Reading a nanobody interface on a basic, strand-edged site

A binder for this site has to satisfy two kinds of surface at once. The target is an antibiotic biosynthesis monooxygenase from Betaproteobacteria. One part of its site is greasy, with L29 and A30 on a helix and F35, I36 and L38 on a neighbouring loop and strand. Around that lies positive charge from R26, K31 and R98, along with exposed backbone that needs hydrogen-bonding partners. A good binder must fill the greasy part, pair with the backbone and avoid placing positive charge against positive charge.

Structures and binding effects alike come from a prediction model; none has been measured in a laboratory.

Target sequence: MITVIFEFTPHEGKFPDYMRVVDTLREDLAKADGFIQLERFESVTNKGKFLSLQYWRDEESVDKWRNLQKHREAQKQGRASVFKDYRITICSVLRDYRMDRQREQVPQDSLKVHG

The starting binder is a nanobody, numbered here straight along its chain.

Starting binder sequence: QVQLQESGGGLVQAGGSLRLSCAASGSTKGFALMGWYRQAPGKEREFVAGIRLNGYTRYADSVKGRFTISRDNAKNTVYLQMNSLKPEDTAVYYCAVTDSLGVYLPSIRESSYTYWGQGTQVTVSS

Structure prediction before any mutation:
């Protein structure tokens, strides 16, 4: 399992511009093979700094998604016009502990997983 | 604006089968997550099954192997095939949906769902 961490600080007044791009990609992300979960957070101590935390099945699924995302971003706006600063960290998940312990079923092949 | 219409509930003998459907209207996009919950008299509402837009599924332990969740993304409809029904499956079954990508099944609080159906009664007689 792979975690993608996107830390970012939009230019003043540019958070809505970021969210417009996010909204155009929402269905594509939700449909993406290997996508598990995404949540966004705002820094408590650094107002205007945000974090997007994503979970993915494997590196191949992350690479496919990032290629689609880069293509869509190039069509709309360059990142420098929206962000003052950003950092992307891609991590291998060594351990994953939760309160409820129930596990999601990850499709290996959608036809075989449901049949 | 978004409305959920559940159907397929009813009375069935133990060992029988039912198929529940829930159609979402008023949205042109597929929901990130669609699920089924149930509430028996005098009990708290409990998770039954959930399905993500990309096909990931999760089941409560009490229904694994007997129930199958599926979805038709073109129709914005979620289904619950219930086989080998038991009297303990008697409950009102609720459809629920959310567009949130950050929701984890089954630890979802009920307040995390954007829309809920009105419920459909399933009664399993012995």
């Amino acid at each position: 399992m792979i975690t993608v961490i996107f830390e970012f600080t939009p230019h003043e007044g540019k958070f809505p511009d970021y969210m417009r791009v996010v909204d155009t990609l929402r269905e594509d992300l939700a449909k993406a093979d290997g996508f598990i979960q995404l949540e966004r957070f705002e820094s408590v101590t650094n107002k205007g700094k945000f974090l997007s935390l994503q979970y993915w099945r494997d590196e191949e699924s992350v690479d496919k998604w990032r290629n689609l995302q880069k293509h869509r971003e190039a069509q709309k706006q360059g990142r420098a016009s929206v962000f003052k600063d950003y950092r992307i960290t891609i991590c291998s998940v060594l351990r994953d502990y939760r309160m409820d312990r129930q596990r999601e079923q990850v499709p290996q092949d959608s036809l075989k997983v449901h049949g | 604006q978004v409305q959920l219409q559940e159907s397929g509930g009813g009375l069935v003998q133990a060992g029988g089968s039912l198929r529940l459907s829930c159609a979402a209207s008023g949205s042109t996009k597929g929901f990130a997550l669609m699920g089924w919950y149930r509430q028996a008299p005098g009990k708290e509402r409990e998770f039954v099954a959930g399905i993500r837009l990309n096909g990931y599924t999760r089941y409560a332990d009490s229904v694994k192997g007997r129930f199958t969740i599926s979805r038709d993304n073109a129709k914005n409809t979620v289904y619950l095939q219930m086989n080998s029904l038991k009297p303990e499956d008697t409950a009102v079954y609720y459809c629920a949906v959310t567009d949130s990508l950050g929701v984890y099944l089954p630890s979802i609080r009920e307040s995390s769902y954007t829309y809920w159906g009105q419920g459909t009664q399933v009664t399993v007689s012995s």

In the starting model, two of the binder's loops do most of the work. In CDR2, L53 lies against the target's A30 and K31, while N54 hydrogen-bonds to the backbone around A30, A32 and F35. In CDR3, L101 sits among L29, A30 and F35, and both L101 and G102 pair with the backbone of L38. Each round below compares a variant with the parent, the best design so far.

Round 1 makes four CDR3 mutations: S100N, Y104N, P106D and Y113F. In the parent, Y104 rests on the target's R98 and P106 on Q102, while S100 and Y113 have no steady contact. Together the four appear, in the model, to improve binding to the target, and the variant becomes the parent. N104 now hydrogen-bonds to Q37, and D106 comes near R98. A polar side chain facing Q37 and an acid near an arginine are both plausible helps, but the round cannot separate them.

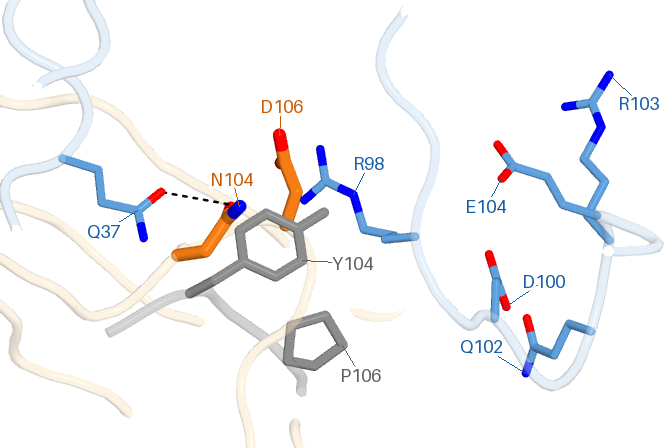
Y104N and P106D in close-up, old side chains gray, new ones orange, and target residues including Q37, R98 and Q102 blue. These views use one predicted model apiece and draw its polar contacts as dashes; the discussion ignores those that don't recur across predictions.

Round 2 turns to CDR2 with R52G and L53M. R52's side chain hydrogen-bonds to the backbone of the target's I36, and L53 covers A30 and K31. Binder with R52G and L53M: a far weaker predicted hit than the parent, which stays. The model gives no binding arrangement it trusts, so there are no new contacts to read. Glycine has no side chain with which to replace R52's hydrogen bond, a likely part of the loss.

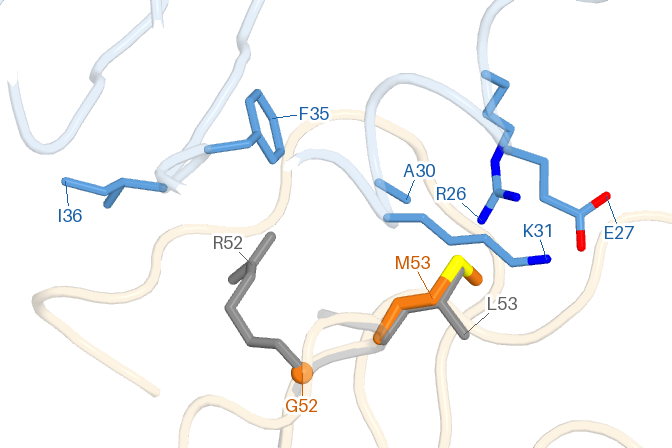
R52G and L53M laid onto the earlier design's pose, with target residues A30, K31 and I36 among those drawn.

Round 3 pairs L53D with N104W. L53 still covers A30 and K31, and N104 holds Q37. Should both be made, recognition of the target is predicted to deteriorate severely, so the parent is kept. Again no dependable pose emerges. An acid might seem attractive beside K31, but a charged group is probably a poor substitute for leucine against A30. Tryptophan also gives up the side-chain amide that N104 offers Q37.

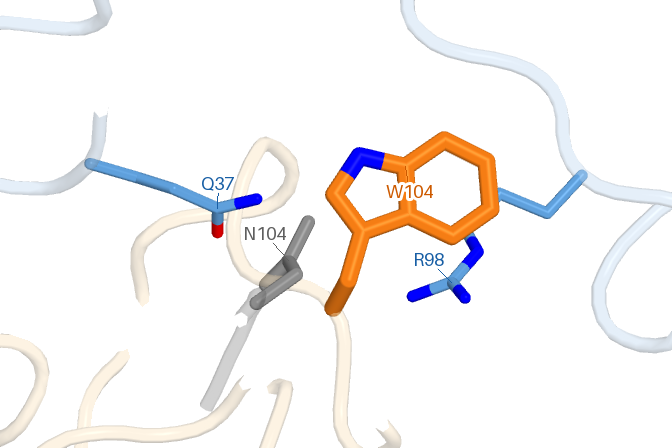
N104W in close-up, with target residues Q37 and R98.

Round 4 combines A32V in CDR1 with R52K in CDR2. A32 only grazes the target's R26; R52 bonds to the backbone of I36. Predicted affinity after A32V and R52K stands above that of the parent, and this variant takes over. K52 reaches the backbone of both F35 and I36, while V32 lightly touches R26 and A30. Lysine keeps the length and charge of arginine, which probably lets it do the same job, though the binder also shifts and V32 may contribute.

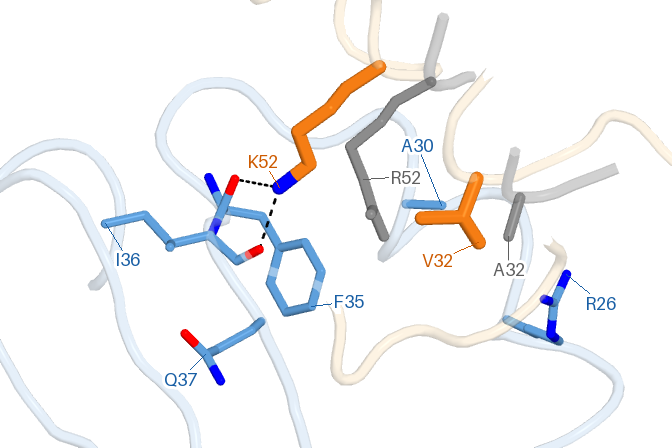
A32V and R52K in close-up, with target residues R26, A30, F35 and I36 among those drawn.

Round 5 tests D99E and S107Q. D99 forms a salt bridge with the target's R26 and also bonds to it through its backbone; S107 hydrogen-bonds to R98. The pair appears to have no real effect on predicted binding to the target, and the parent remains. E99 keeps the backbone bond but loses the salt bridge, while Q107 holds R98 and adds a hydrogen bond to D96. One plausible reading is that the loss and the gain offset each other.

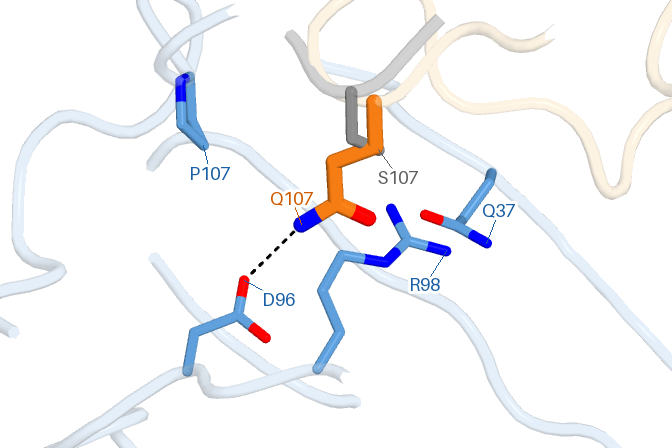
S107Q in close-up, with target residues Q37, D96, R98 and P107.

Round 6 brings in two tyrosines, K52Y and V103Y. K52 bonds to the backbone of the target's F35 and I36, and V103 lightly touches I36 and Q37. Binder with K52Y and V103Y: a far weaker hit than the parent by prediction, so nothing is carried forward. No trustworthy pose remains. Tyrosine lacks lysine's flexible, charged arm, which may cost the backbone bonds, but V103Y could share the blame.

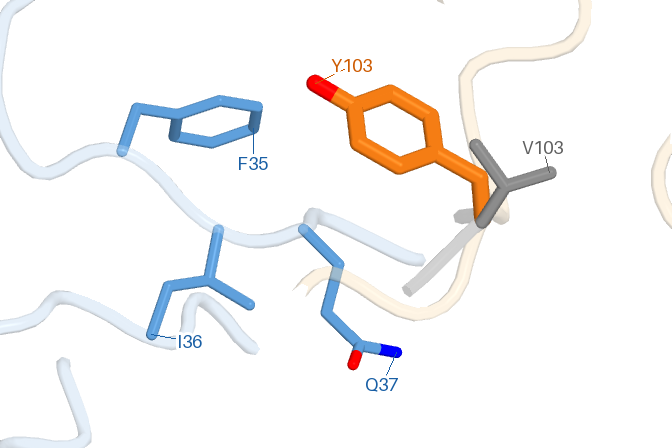
V103Y laid onto the earlier design's pose, with target residues F35, I36 and Q37.

Round 7 makes G102P and S107H. G102 uses its own backbone to bond with the target's Q37 and L38, and S107 holds R98. Should these be made, recognition of the target is predicted to collapse, and the parent stands. The model finds no convincing placement. Proline is rigid and has no backbone N–H, so it is a risky choice where the backbone itself makes the contacts.

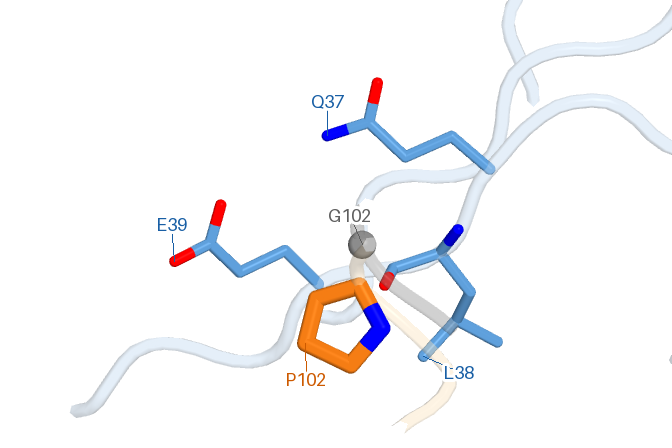
G102P in close-up, with target residues Q37, L38 and E39.

Round 8 changes four CDR3 residues: D99N, L101I, G102L and R109Y. D99 pairs with the target's R26, L101 sits against R26, A30 and F35, and G102 bonds to Q37 and L38. R109 lies near R101, like charge facing like. Predicted affinity after these mutations stands far below that of the parent, which is retained. With no reliable pose, the fault cannot be assigned, though D99N does remove the negative charge that faces R26.

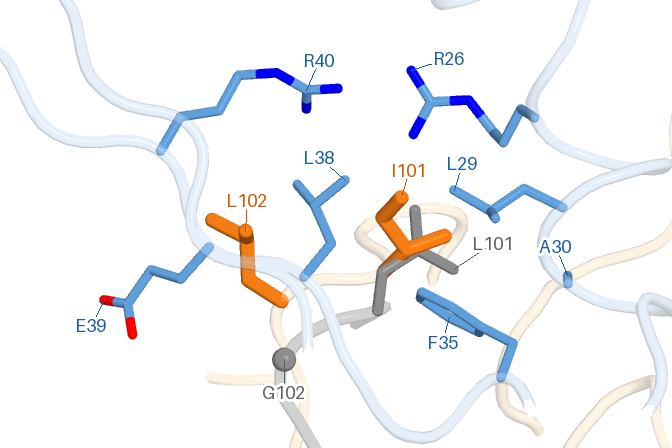
L101I and G102L in close-up, with target residues R26, A30, F35 and L38 among those drawn.

Round 9 makes I108V and S112D, at two CDR3 positions with no steady contact with the target. The pair appears to improve predicted binding to the target and becomes the new parent. Neither new side chain touches the target either. The binder shifts, N104 now also rests on I36, and R109 comes near R98, an unfavourable pairing of like charges. The contacts do not really explain the gain; an indirect effect on the loop is possible.

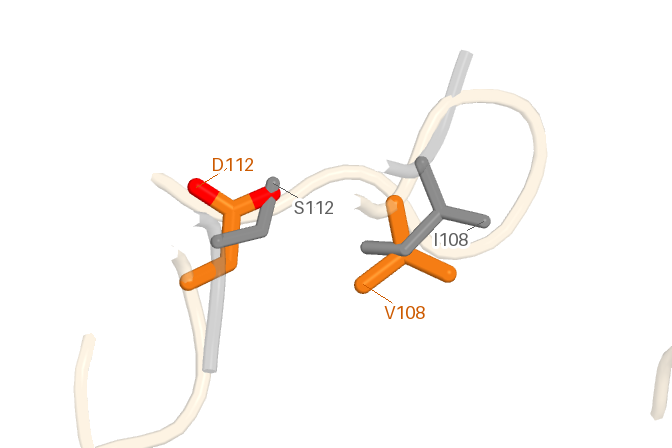
I108V and S112D in close-up, with no target residue close enough to be drawn.

Round 10 tries L101W with G102S. L101 sits against the target's R26, A30 and F35 and pairs with L38; G102 bonds to Q37 and L38. Binder with L101W and G102S: predicted to be a much weaker hit than the parent, so the parent holds. W101 lies on R26, E27 and A30 but loses F35 and the L38 pairing, and S102 keeps only Q37. Tryptophan is probably too bulky to sit as leucine does.

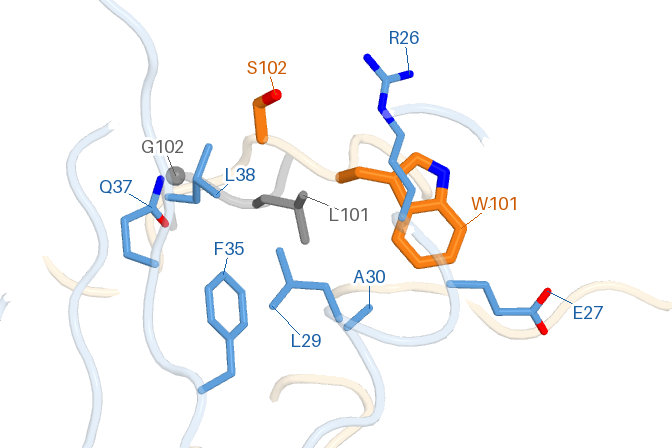
L101W and G102S in close-up, with target residues R26, A30, F35, Q37 and L38 among those drawn.

Round 11 combines K29R with K52Y. K29 barely reaches the target's R26, while K52 bonds to the backbone of F35 and I36. Should they be made, recognition of the target is expected to worsen greatly, and the parent is unchanged. No pose can be trusted. This is the second failed set containing K52Y, which fits the idea that tyrosine cannot replace lysine's flexible reach.

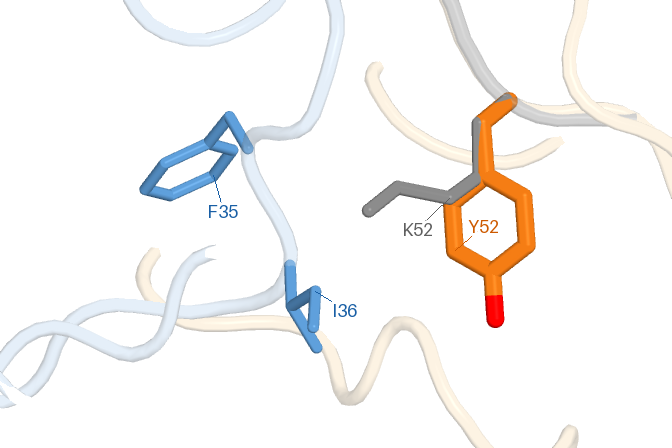
K52Y laid onto the earlier design's pose, with target residues F35 and I36.

Round 12 makes N54D, N100Q, G102S and S107A. N54 bonds to the backbone of the target's A30, A32 and F35, N100 grazes R26, G102 bonds to Q37 and L38, and S107 holds R98. Predicted affinity after this set stands far below that of the parent, which continues. The model settles on no clear pose. Alanine cannot make S107's side-chain hydrogen bond, and aspartate lacks N54's amide, but no single change can be blamed.

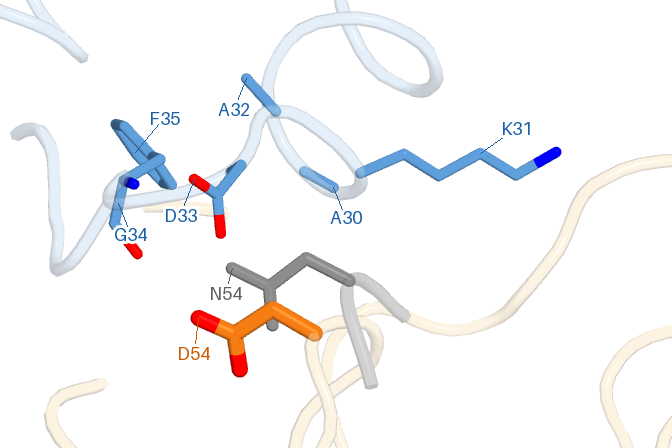
N54D in close-up, with target residues A30, K31, A32 and F35 among those drawn.

Round 13 makes L53Y, N54Q, N100Y and L101I. L53 covers the target's A30 and K31, N54 bonds to nearby backbone, N100 grazes R26, and L101 fills the space by A30 and F35. Together they appear to impair predicted binding to the target severely, so the parent is kept. Without a credible pose, the cause stays open. Three of the four positions carry substantial contacts, so disturbing them together is a likely problem.

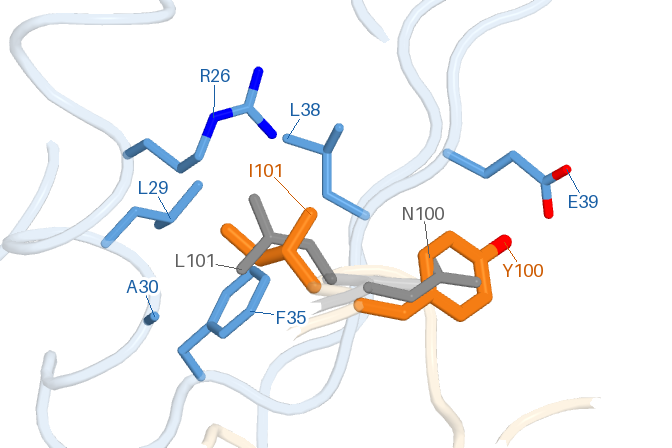
N100Y and L101I in close-up, with target residues R26, A30, F35 and L38 among those drawn.

Round 14 makes L101V and R109N. L101 touches the target's R26, A30 and F35 and pairs with L38, while R109 sits near the like-charged R98. Binder with L101V and R109N: a weaker predicted hit than the parent, which stays. V101 keeps F35 and the L38 pairing but loses R26 and A30, as might be expected of a shorter side chain. Removing R109's charge does not rescue the pair.

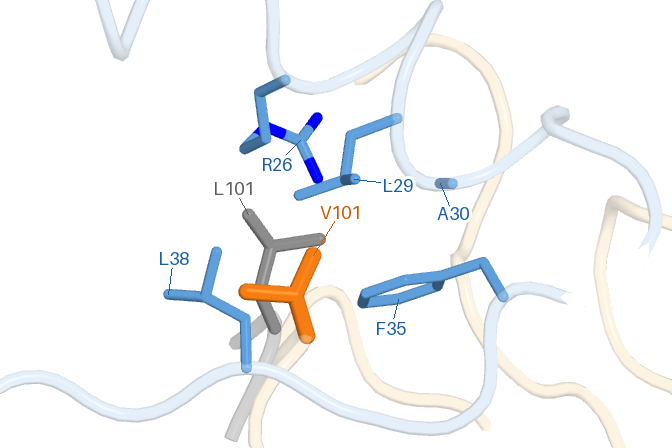
L101V in close-up, with target residues R26, L29, A30, F35 and L38.

Round 15 makes L53V and G102D. L53 covers the target's A30 and K31; G102 bonds to Q37 and L38. Should both be made, recognition of the target is predicted to continue essentially unaltered, and the parent is retained. V53 keeps only K31, and D102 gives up both backbone bonds but forms a salt bridge with R26. That attraction between opposite charges may compensate for what is lost.

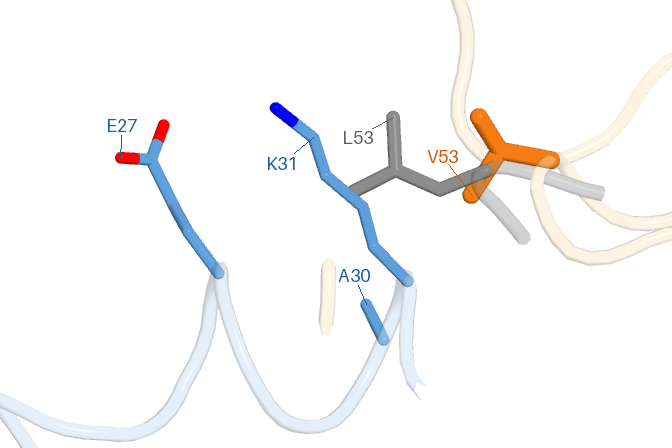
L53V in close-up, with target residues E27, A30 and K31.

Round 16 makes G30D and L101W. G30 barely meets the target's R26, and L101 holds its usual place by R26, A30, F35 and L38. Predicted affinity after G30D and L101W stands far below that of the parent, so the parent remains. D30 gains a salt bridge with K31, yet W101 is left resting on R26 alone. The new charge pair evidently does not make up for the disrupted centre, where tryptophan's bulk is again a likely culprit.

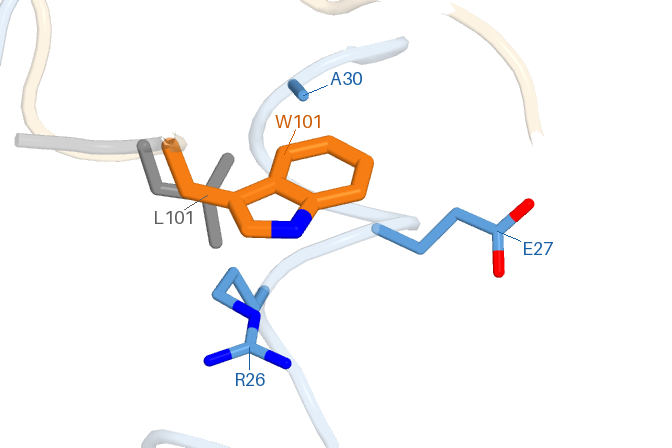
L101W with the old binder laid onto the new pose, and target residues R26, E27 and A30.

Round 17 makes L101Y, G102E, D106S and R109Y. L101 and G102 hold their usual contacts, D106 has no steady one, and R109 sits near the target's R98. The set appears to impair predicted binding to the target badly, and the parent is unchanged. The binder adopts a different pose: Y101 lies on R26, E27 and A30, while E102 rests on R26 but comes near D23, another acid. That repulsion may contribute, alongside the loss of leucine.

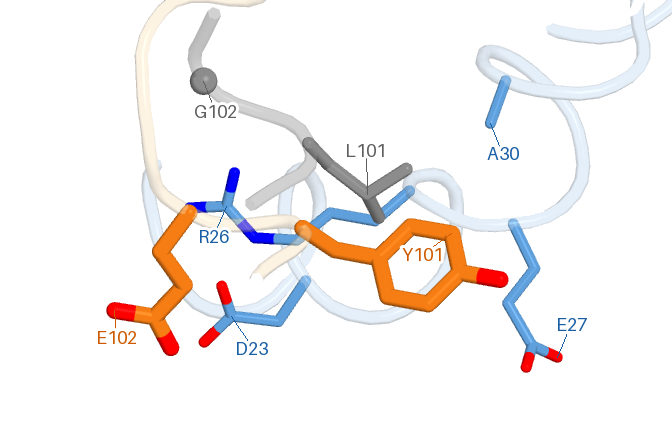
L101Y and G102E with the old binder laid onto the new pose, and target residues D23, R26, E27 and A30.

The best design overall is therefore the parent set in round 9, predicted to be far better than the start. It carries A32V, R52K, S100N, Y104N, P106D, I108V, S112D and Y113F.

Best binder sequence: QVQLQESGGGLVQAGGSLRLSCAASGSTKGFVLMGWYRQAPGKEREFVAGIKLNGYTRYADSVKGRFTISRDNAKNTVYLQMNSLKPEDTAVYYCAVTDNLGVNLDSVRESDFTYWGQGTQVTVSS

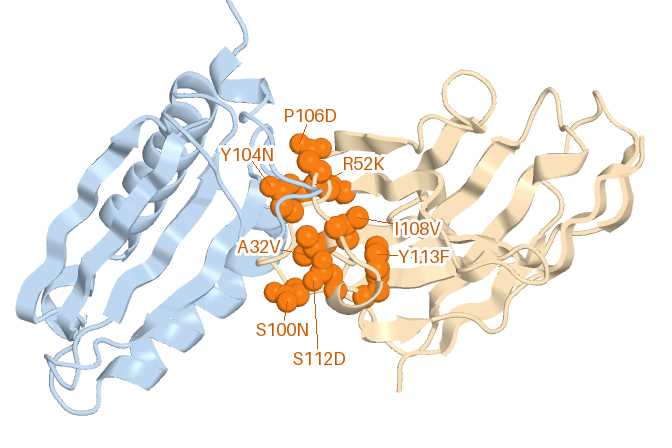
The whole complex, target pale blue and binder pale orange, with the side chains that differ from the start as orange spheres.

What does this target want from a binder? The predictions favor leucine at 101, filling the space by A30 and F35 while its backbone pairs with L38. Isoleucine, valine, tryptophan and tyrosine all appear only in sets that fall behind, though never alone. Position 102 favors glycine, whose backbone meets Q37 and L38. Proline, leucine, serine and glutamate all sit in losing sets, but aspartate, with its salt bridge to R26, holds level alongside L53V.

In CDR2, position 52 wants a long, basic, flexible side chain that reaches the backbone of F35 and I36; glycine and tyrosine accompany large predicted losses. Position 53 suits an aliphatic side chain over A30 and K31: leucine is the safe choice, valine is tolerated in one pair, and aspartate, methionine and tyrosine come with failures. N54 is best left alone, since both sets that change it fail.

Around the edge, a small polar residue at 104 suits Q37, an acid at 99 suits R26, and a hydrogen-bonding side chain at 107 suits R98, with serine and glutamine both acceptable but histidine found in a failed set. An acid at 106 may help near R98, though its contact is slight. R109 faces like charge, yet neither replacement tried, each made alongside other mutations, brings a gain. Above all, avoid trading the central leucine and its backbone pairing for bulk, or for a new salt bridge at the rim.